Client: The site on RlpA, a probable endolytic peptidoglycan transglycosylase from Actinomadura craniellae, is mostly loops, with aromatic rings scattered among arginines and acids. What can cover the rings without stranding the charges?

The target: MVAKPRKPPSRYRVVRSGSCRASYYWEAQATASGERFDPNELTAAHRTLPLNSRVRVTNPGNGDSVVVRINDRGPFTGGRCLDLSRAAMSAIGGTSAGVIPVRYQLLGRT

The starting antibody Fv: VH: EVQLQESGAELVRPGTSVKMSCKAAGYSFSFSGIGWVKQRPGHGLEWIGDIFPIDGEANYNEKFKGKATLTADTSSSTAYMQLSSLTSEDSALYYCARSLRRSGSPFGYWGQGTLVTVSA VL: DIVMTQSPASLSASVGETVTITCRASENIDKFLTWYQQKQGKSPQLLVYNANLLAEGVPSRFSGSGSGTQFSLKINSLQPEDFGSYYCQHLGLNSWTFGTGTKLEIK

Predicted structure:
């Protein structure tokens, strides 16, 4: 029996990591990158992470992760550092709670 | 449509407390931040703090810690601000405002303001 | 603490003129600058956020610009409804400082 070929895994290195609480949003509006916000895309807001960077966000409560693209700025209130799109928060099981602790990793290419 | 209805004007004595309300409609109250802003003639606008209703997390301007207490009741879609130990410097128009996004973002929607007058 | 200073404090202009209001931050605030309009006797209203993004429903005659410490709000071809007060605001971590305000008066 011959197993189907697999794509090589993408190579990433963790450039920076941290923890904070994440919330989410879904209302349409312009983002800091100038694009239209789409709650169904895997995106997030962060105060300082580079726009268009990729960030792995992990819910430590269930171990689920999602990779988001940073396309917006905020939140500007203590204890939270990420506002996820609705799709991103759903992918890590946080929509009911509304605000969850997360670990995050800024990804770069090796 | 987003609406924020604040409670009526208050005439109060120094040294007392006052609690004002901000009733929200037209959006998911639990999942959007509410901020409070003070306006005095000659002093412009001052941010007091904000609250995220679903978890009750409040953040304050350092100037207003101990003066203002922010709470929210998700069952009635109402945010509250209490001001304590009132002085004449607390006489002002107080706005509630909803963040454009969930929290910590620009204020996209404003109530009409609650006038507080502190008078001996 | 960040100080937000607006210039001018007051300004008289005629309908149809173009005016520019400035806001200076005491330290680098990147593009985290918001503009509000407050008409006499009314609540403030959001005009511009992230220095240059127009809020929904704001006419294109308004434009914001700047980054770092120097920001401007430009109003092309003033209309009667544009008179009132304008406030900038810095959005920082738990430090949401309003500017000193600019009153825009007719004539």
């Amino acid at each position: 029996m011959v197993a189907k070929p697999r794509k090589p895994p993408s190579r990433y290195r963790v450039v920076r990591s941290g923890s904070c609480r994440a919330s989410y949003y879904w209302e349409a509006q312009a983002t800091a990158s100038g694009e239209r916000f789409d709650p169904n895309e895997l995106t997030a807001a962060h105060r300082t992470l580079p726009l268009n960077s990729r960030v792995r966000v992990t819910n430590p409560g269930n171990g689920d992760s999602v990779v988001v693209r940073i396309n917006d700025r905020g939140p500007f209130t203590g204890g939270r550092c990420l506002d996820l799109s609705r799709a991103a928060m759903s992918a890590i099981g946080g929509t009911s709670a509304g605000v969850i602790p997360v670990r995050y990793q800024l990804l770069g290419r090796t | 449509e987003v609406q924020l209805q604040e409670s009526g004007a208050e005439l109060v004595r120094p040294g007392t407390s006052v609690k004002m309300s901000c009733k929200a409609a037209g959006y998911s109250f639990s999942f959007s931040g509410i901020g409070w802003v003070k306006q005095r003639p000659g002093h412009g606008l001052e941010w007091i703090g904000d609250i995220f209703p679903i978890d009750g997390e409040a953040n304050y301007n350092e100037k207003f810690k101990g003066k203002a207490t922010l709470t929210a009741d998700t069952s009635s879609s109402t945010a509250y601000m209490q001001l304590s130990s009132l002085t004449s410097e607390d006489s002002a128009l107080y706005y509630c405002a909803r963040s454009l996004r969930r929290s910590g973002s620009p204020f996209g929607y404003w109530g009409q303001g609650t006038l507080v007058t502190v008078s001996a | 603490d960040i100080v937000m200073t607006q210039s001018p404090a007051s300004l008289s202009a005629s309908v149809g003129e173009t005016v520019t209001i400035t806001c200076r931050a005491s330290e680098n605030i990147d593009k985290f600058l918001t503009w509000y309009q407050q008409k006499q006797g009314k609540s403030p209203q959001l005009l511009v956020y992230n220095a240059n993004l127009l809020a929904e429903g704001v006419p294109s005659r308004f434009s914001g610009s700047g980054s770092g410490t120097q920001f401007s709000l430009k109003i092309n071809s003033l209309q009667p409804e544009d008179f009132g007060s304008y406030y900038c605001q810095h959005l920082g971590l738990n430090s949401w400082t309003f500017g000193t305000g600019t009153k825009l008066e007719i004539k």

Consultant: Nonpolar surfaces suit rings, while buried charges need polar partners. Every structure and binding verdict here comes from computation, not measurement. Binder residues carry HC or LC, for heavy or light chain, and are numbered sequentially along each; unprefixed residues are the target's.

Client: LC Leu91 rests against Phe76, and LC Leu93 against Thr77. What's the verdict on LC Leu91 to Tyr with LC Leu93 to Asn?

Consultant: Unfavorable: much weaker predicted binding, so the starting design remains the template for further changes. No reliable pose emerges. A bulkier ring may crowd Phe76, or the amide may cover Thr77 poorly.

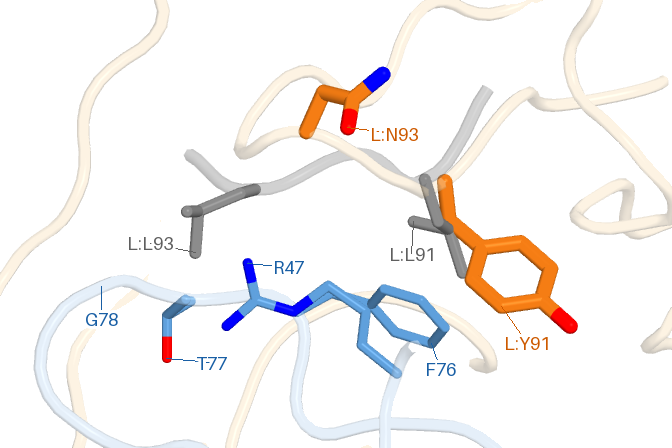
LC Leu91 to Tyr and LC Leu93 to Asn near Phe76 and Thr77, with old side chains gray, new ones orange and target residues blue. In every panel, a dashed line is a polar contact in that particular model; only those that persist from model to model count as bonds in the text.

Client: HC Gly104 grazes Phe76 and Thr77, and LC Gly92 grazes Phe76. Does HC Gly104 to Leu with LC Gly92 to Trp weaken or strengthen the grip?

Consultant: It greatly weakens the predicted grip, and the template stays. The binder's placement becomes uncertain. Two large side chains replacing glycines beside the same target loop may be more than the space allows.

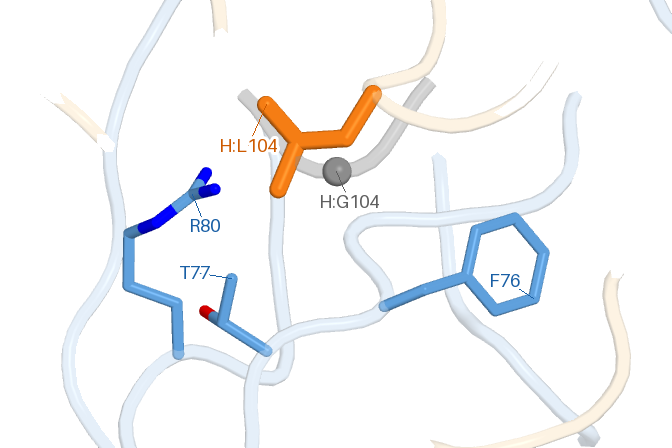
HC Gly104 to Leu near Phe76, Thr77 and Arg80.

Client: HC Arg102 lies along Ser23, Tyr24 and Tyr25, hydrogen-bonding to Tyr24's backbone. LC Phe32 contacts Arg73 and Phe76, and LC Leu53 skims Ala30, Thr31 and Ala32. Say what HC Arg102 to Lys, LC Phe32 to Tyr and LC Leu53 to Met do to the interaction.

Consultant: Nothing notable; the modelled interaction holds, as does the template. The lysine moves to Gln29, the tyrosine keeps the ring's contacts and hydrogen-bonds to Arg73, and the methionine meets Ala30. Gains and losses may cancel.

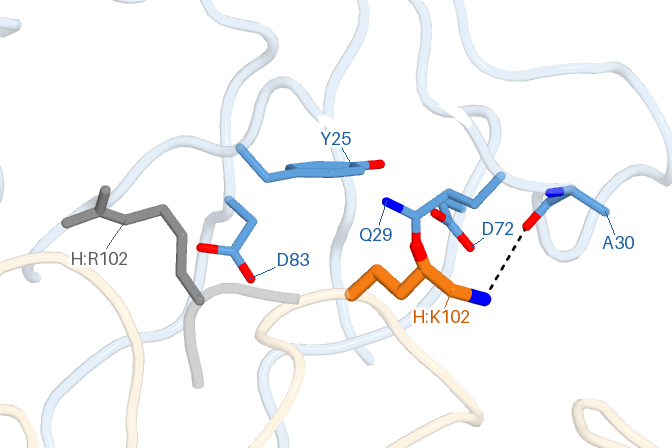
HC Arg102 to Lys near Tyr25, Gln29 and Asp83, with the old binder overlaid on the new pose.

Client: HC Asp55 forms a salt bridge with Arg21, and LC Leu93 touches Thr77. Briefly, what is the expected effect of HC Asp55 to Phe with LC Leu93 to Phe?

Consultant: They are expected to diminish binding sharply, so neither is kept. There is no dependable pose to inspect. Phenylalanine cannot balance Arg21's charge, though extra bulk beside Thr77 could also be responsible.

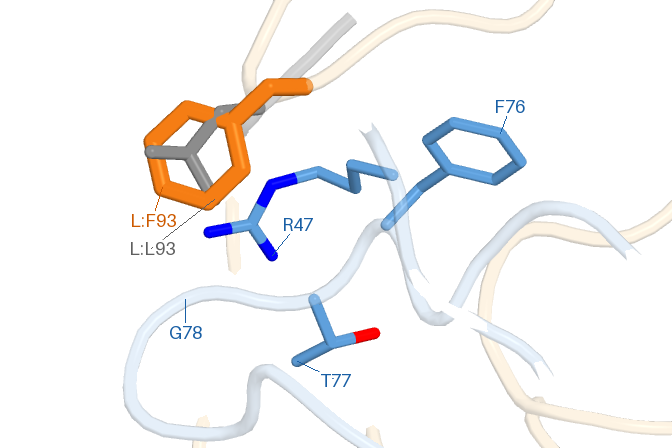
LC Leu93 to Phe near Arg47, Phe76 and Thr77.

Client: HC Arg98 pairs with Glu27, and LC Gly92 sits lightly against Phe76. If HC Arg98 to Lys and LC Gly92 to Asp were the only differences from the template, would binding remain the same?

Consultant: No, predicted binding would decrease steeply, and the template stands. The complex has no settled arrangement. Lysine keeps the charge but lacks arginine's reach and forked tip, while aspartate may put an unpaired charge beside an aromatic ring.

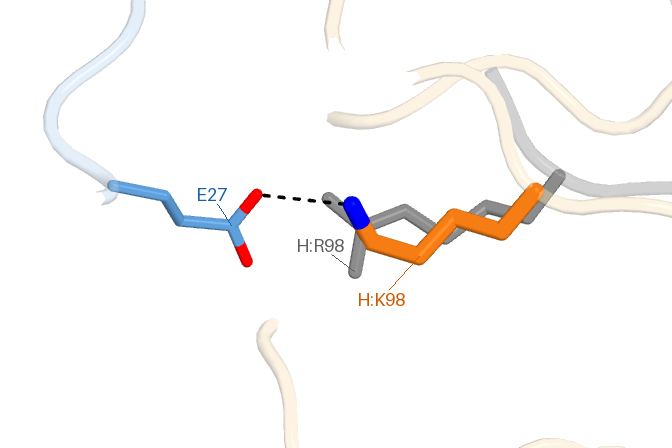
HC Arg98 to Lys beside Glu27.

Client: HC Ser103 hydrogen-bonds to Arg80, and LC Phe32 leans on Arg73 and Phe76. What's the verdict on HC Ser103 to Gly with LC Phe32 to Met?

Consultant: Indifferent: no real change in predicted binding, and no new template. Methionine covers the same residues, but the glycine loses the hydrogen bond. LC Asn50 gains contact with Ala32, while HC Asn59 releases Thr77. The serine's bond appears dispensable here.

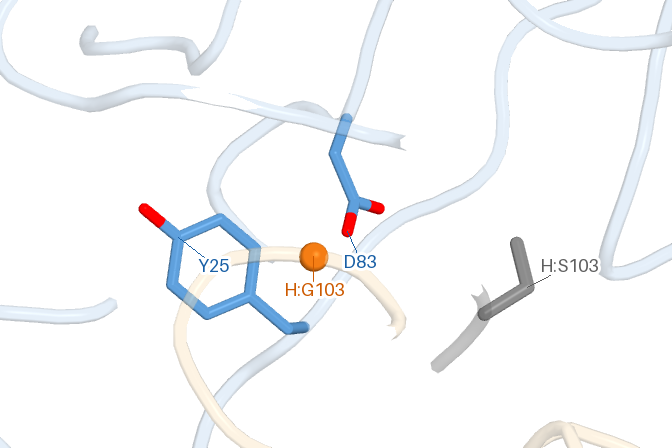
HC Ser103 to Gly with Tyr25 and Asp83, the old binder overlaid on the new pose.

Client: Take HC Arg102 again, along Ser23 to Tyr25, and LC Phe32, on Arg73 and Phe76. Does HC Arg102 to Gly with LC Phe32 to Pro weaken or strengthen the grip?

Consultant: It strengthens the predicted grip, and this design becomes the template. The glycine only brushes Tyr24, Tyr25 and Asp83, and the proline holds Phe76 alone. Thinner contacts don't explain a gain; perhaps the HC loop settles more easily without a long, charged side chain.

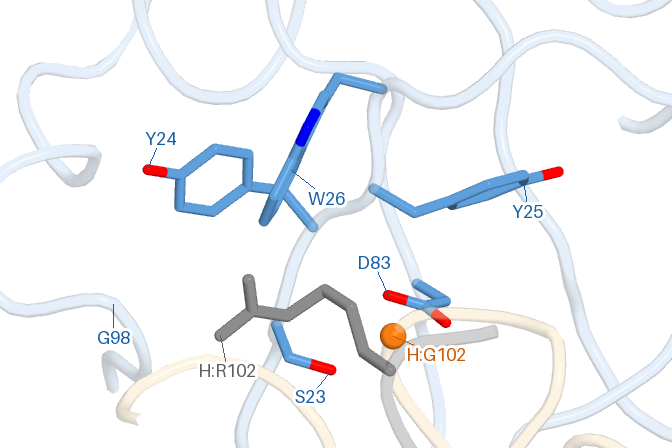
HC Arg102 to Gly near Ser23, Tyr24, Tyr25 and Asp83.

Client: HC Arg101 lies on Tyr25 and pairs with Asp72, HC Ser103 bonds to Arg80, and LC Asn94 bonds to the backbones of Phe76 and Gly78. Say what HC Arg101 to Ser, HC Ser103 to Gly and LC Asn94 to Asp do.

Consultant: They loosen the modelled interaction severely and are dropped. No trustworthy pose remains. Glycine at HC 103 is tolerated in an earlier design, so suspicion falls more on leaving Asp72 unpaired or bringing an acid near the target's backbone.

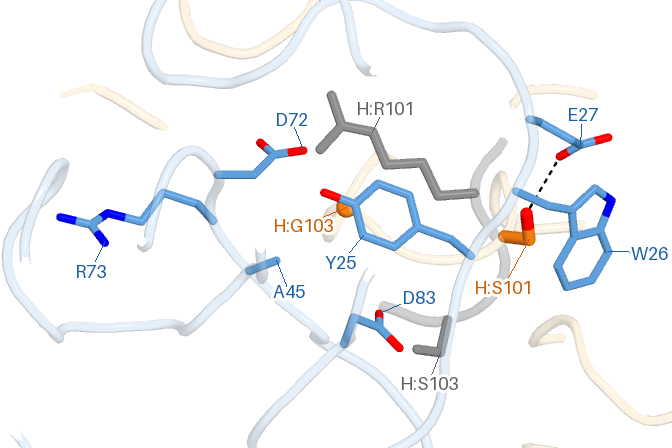
HC Arg101 to Ser and HC Ser103 to Gly near Tyr25, Asp72 and Asp83.

Client: LC Leu91 and LC Trp96 both press on Phe76, the tryptophan also bonding to its backbone. What is the expected effect of LC Leu91 to Met with LC Trp96 to Phe?

Consultant: They are expected to have essentially no effect, so the template stays. Both still contact Phe76, and the new ring reaches Thr77. The tryptophan's hydrogen bond goes, but HC Asp50 gains one to Thr77. Preserved nonpolar cover probably suffices.

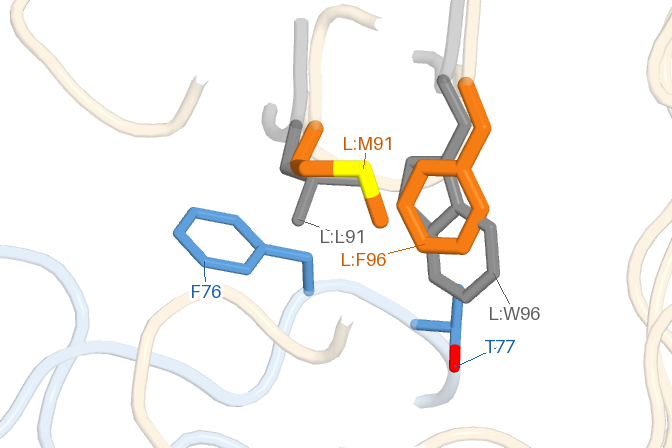
LC Leu91 to Met and LC Trp96 to Phe beside Phe76 and Thr77.

Client: HC Gly104 skims Pro75, Phe76 and Thr77, and LC Trp96 holds Phe76. With only HC Gly104 to Tyr and LC Trp96 to Ser, would binding remain the same?

Consultant: No, predicted binding would decrease, so both are discarded. The tyrosine meets Thr77, HC Gly102's backbone bonds to Arg80, and HC Ser103 touches Pro75. The new serine makes no lasting contact, and uncovering Phe76 plausibly outweighs those gains.

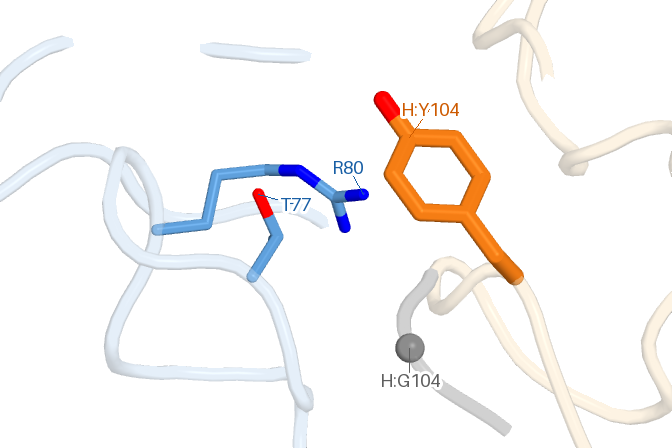
HC Gly104 to Tyr near Thr77 and Arg80, with the old binder overlaid on the new pose.

Client: LC Gly92 just reaches Phe76, which LC Trp96 covers and bonds to. What's the verdict on LC Gly92 to Trp with LC Trp96 to Val?

Consultant: Unfavorable: weaker predicted binding, leaving the template in place. The new tryptophan contacts Arg47 and Phe76, but the valine finds no steady partner. LC Leu93 gains a backbone bond to Phe76, while LC Asn94 loses its bond to Gly78. A ring at LC 92 apparently cannot replace one at LC 96.

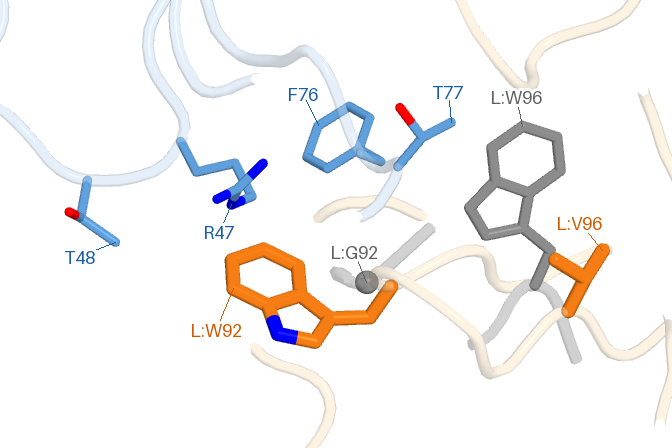
LC Gly92 to Trp and LC Trp96 to Val near Arg47, Phe76 and Thr77.

Client: LC Pro32 touches Phe76, and LC Asn50 hardly reaches Ala32. Does LC Pro32 to Phe with LC Asn50 to Leu weaken or strengthen the grip?

Consultant: It strengthens the predicted grip, giving a new template. The restored phenylalanine spans Arg73 and Phe76, and the leucine meets Ala32 and Arg73, probably covering the arginine's nonpolar stem. HC Asp55 also pairs with Arg80, and HC Leu100 contacts Gln29. The proline's exit suggests that HC Gly102 drives the earlier gain.

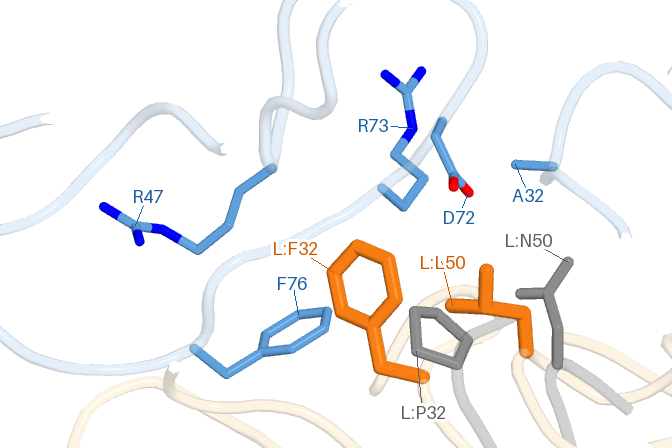
LC Pro32 to Phe and LC Asn50 to Leu near Ala32, Arg73 and Phe76.

Client: HC Phe52 sits against Arg80 and Val99, and LC Leu54 grazes Ala30. Say what HC Phe52 to Gly and LC Leu54 to Pro do.

Consultant: They loosen the modelled interaction greatly, so neither survives. Both positions lose steady contact. Despite new contacts elsewhere, HC Arg101 releases Asp72, HC Asn59 releases Thr77, and HC Gly104 loses its backbone bond to Phe76. Glycine probably leaves a hollow over Val99, and proline may distort its own loop.

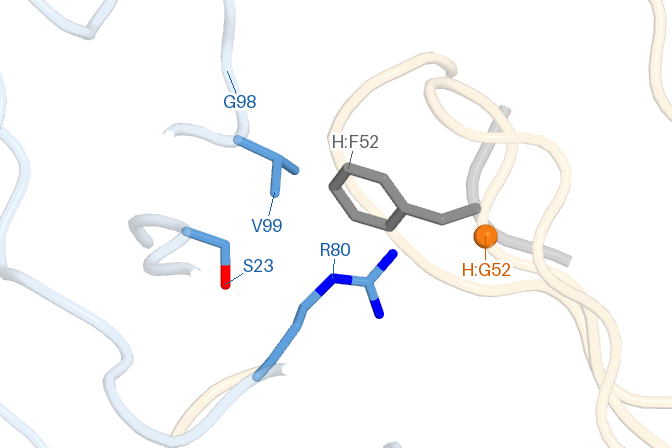
HC Phe52 to Gly near Arg80 and Val99.

Client: HC Ser28 touches Trp26, and HC Gly104 bonds backbone to backbone with Phe76. What is the expected effect of HC Ser28 to Thr with HC Gly104 to Ser?

Consultant: Essentially none is expected, and the template stands. The threonine slips off Trp26 and the serine loses the backbone bond. HC Phe31 gains Tyr24 and LC Asn94 bonds to Phe76's backbone, which may compensate.

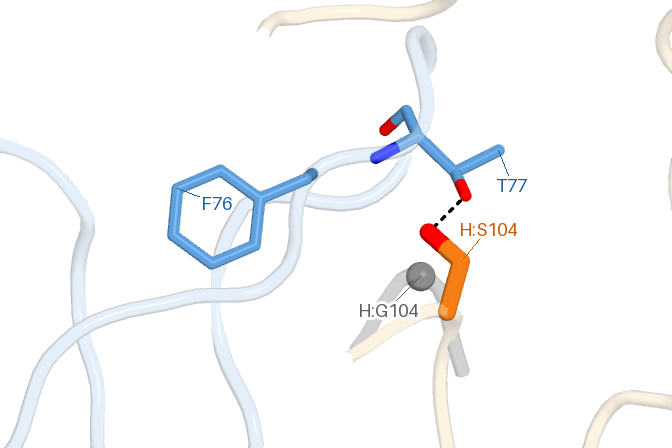
HC Gly104 to Ser beside Phe76 and Thr77.

Client: HC Phe52 covers Arg80 and Val99. HC Arg101 lies on Tyr25, pairs with Asp72, and bonds to Gln29 and Arg73's backbone. LC Tyr49 bonds to Ala30's backbone. With only HC Phe52 to Met, HC Arg101 to Gly and LC Tyr49 to Arg, would binding remain the same?

Consultant: No, predicted binding would increase, and all three enter the template. Methionine keeps Val99 covered, and the glycine merely brushes Tyr25 and Asp83. The new LC arginine retains the Ala30 bond and takes over Asp72. HC Gly102's backbone bonds to Asp83 and HC Phe31 gains Tyr24, though HC Asp55 releases Arg80. Unlike the design with HC Ser101, this one supplies a replacement positive charge, which may explain the difference.

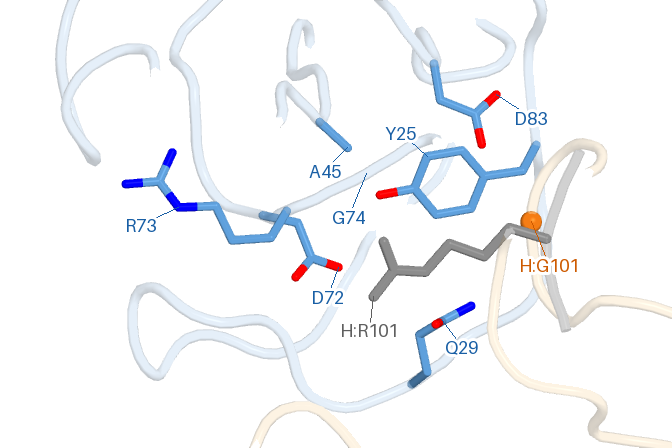
HC Arg101 to Gly near Tyr25, Gln29, Asp72 and Asp83.

Client: Which design is best overall?

Consultant: That last one, with a confident modelled interface and far stronger predicted binding than the start. It carries HC Met52, HC Gly101, HC Gly102, LC Arg49 and LC Leu50.

Its sequence: VH: EVQLQESGAELVRPGTSVKMSCKAAGYSFSFSGIGWVKQRPGHGLEWIGDIMPIDGEANYNEKFKGKATLTADTSSSTAYMQLSSLTSEDSALYYCARSLGGSGSPFGYWGQGTLVTVSA VL: DIVMTQSPASLSASVGETVTITCRASENIDKFLTWYQQKQGKSPQLLVRLANLLAEGVPSRFSGSGSGTQFSLKINSLQPEDFGSYYCQHLGLNSWTFGTGTKLEIK

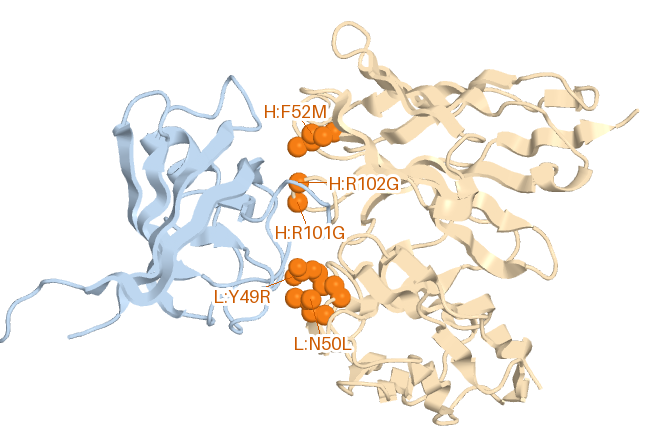
The whole final complex, target pale blue and binder pale orange, with side chains that differ from the start as orange spheres.

Client: What does this target want from a binder?

Consultant: Since the changes come in groups, individual roles are inferred. The predictions favor nonpolar cover for Phe76 and Arg73: LC Phe32, LC Leu50, leucine or methionine at LC 91, and an aromatic at LC 96. LC Leu93 suits Thr77, HC Phe31 covers Tyr24 and Trp26, and Val99 wants a sizeable hydrophobic residue at HC 52.

They also favor matched charges, with HC Asp55 facing Arg21, HC Arg98 facing Glu27, LC Arg49 facing Asp72 and LC Glu56 facing Arg36. Small residues at HC 101 to 104 seem to let the backbone bond to Asp83, Arg80 and Phe76. The predictions disfavor designs that put bulk at HC 104, replace LC Gly92, strip the ring from LC 96, empty HC 52, or take away a charged residue's only partner.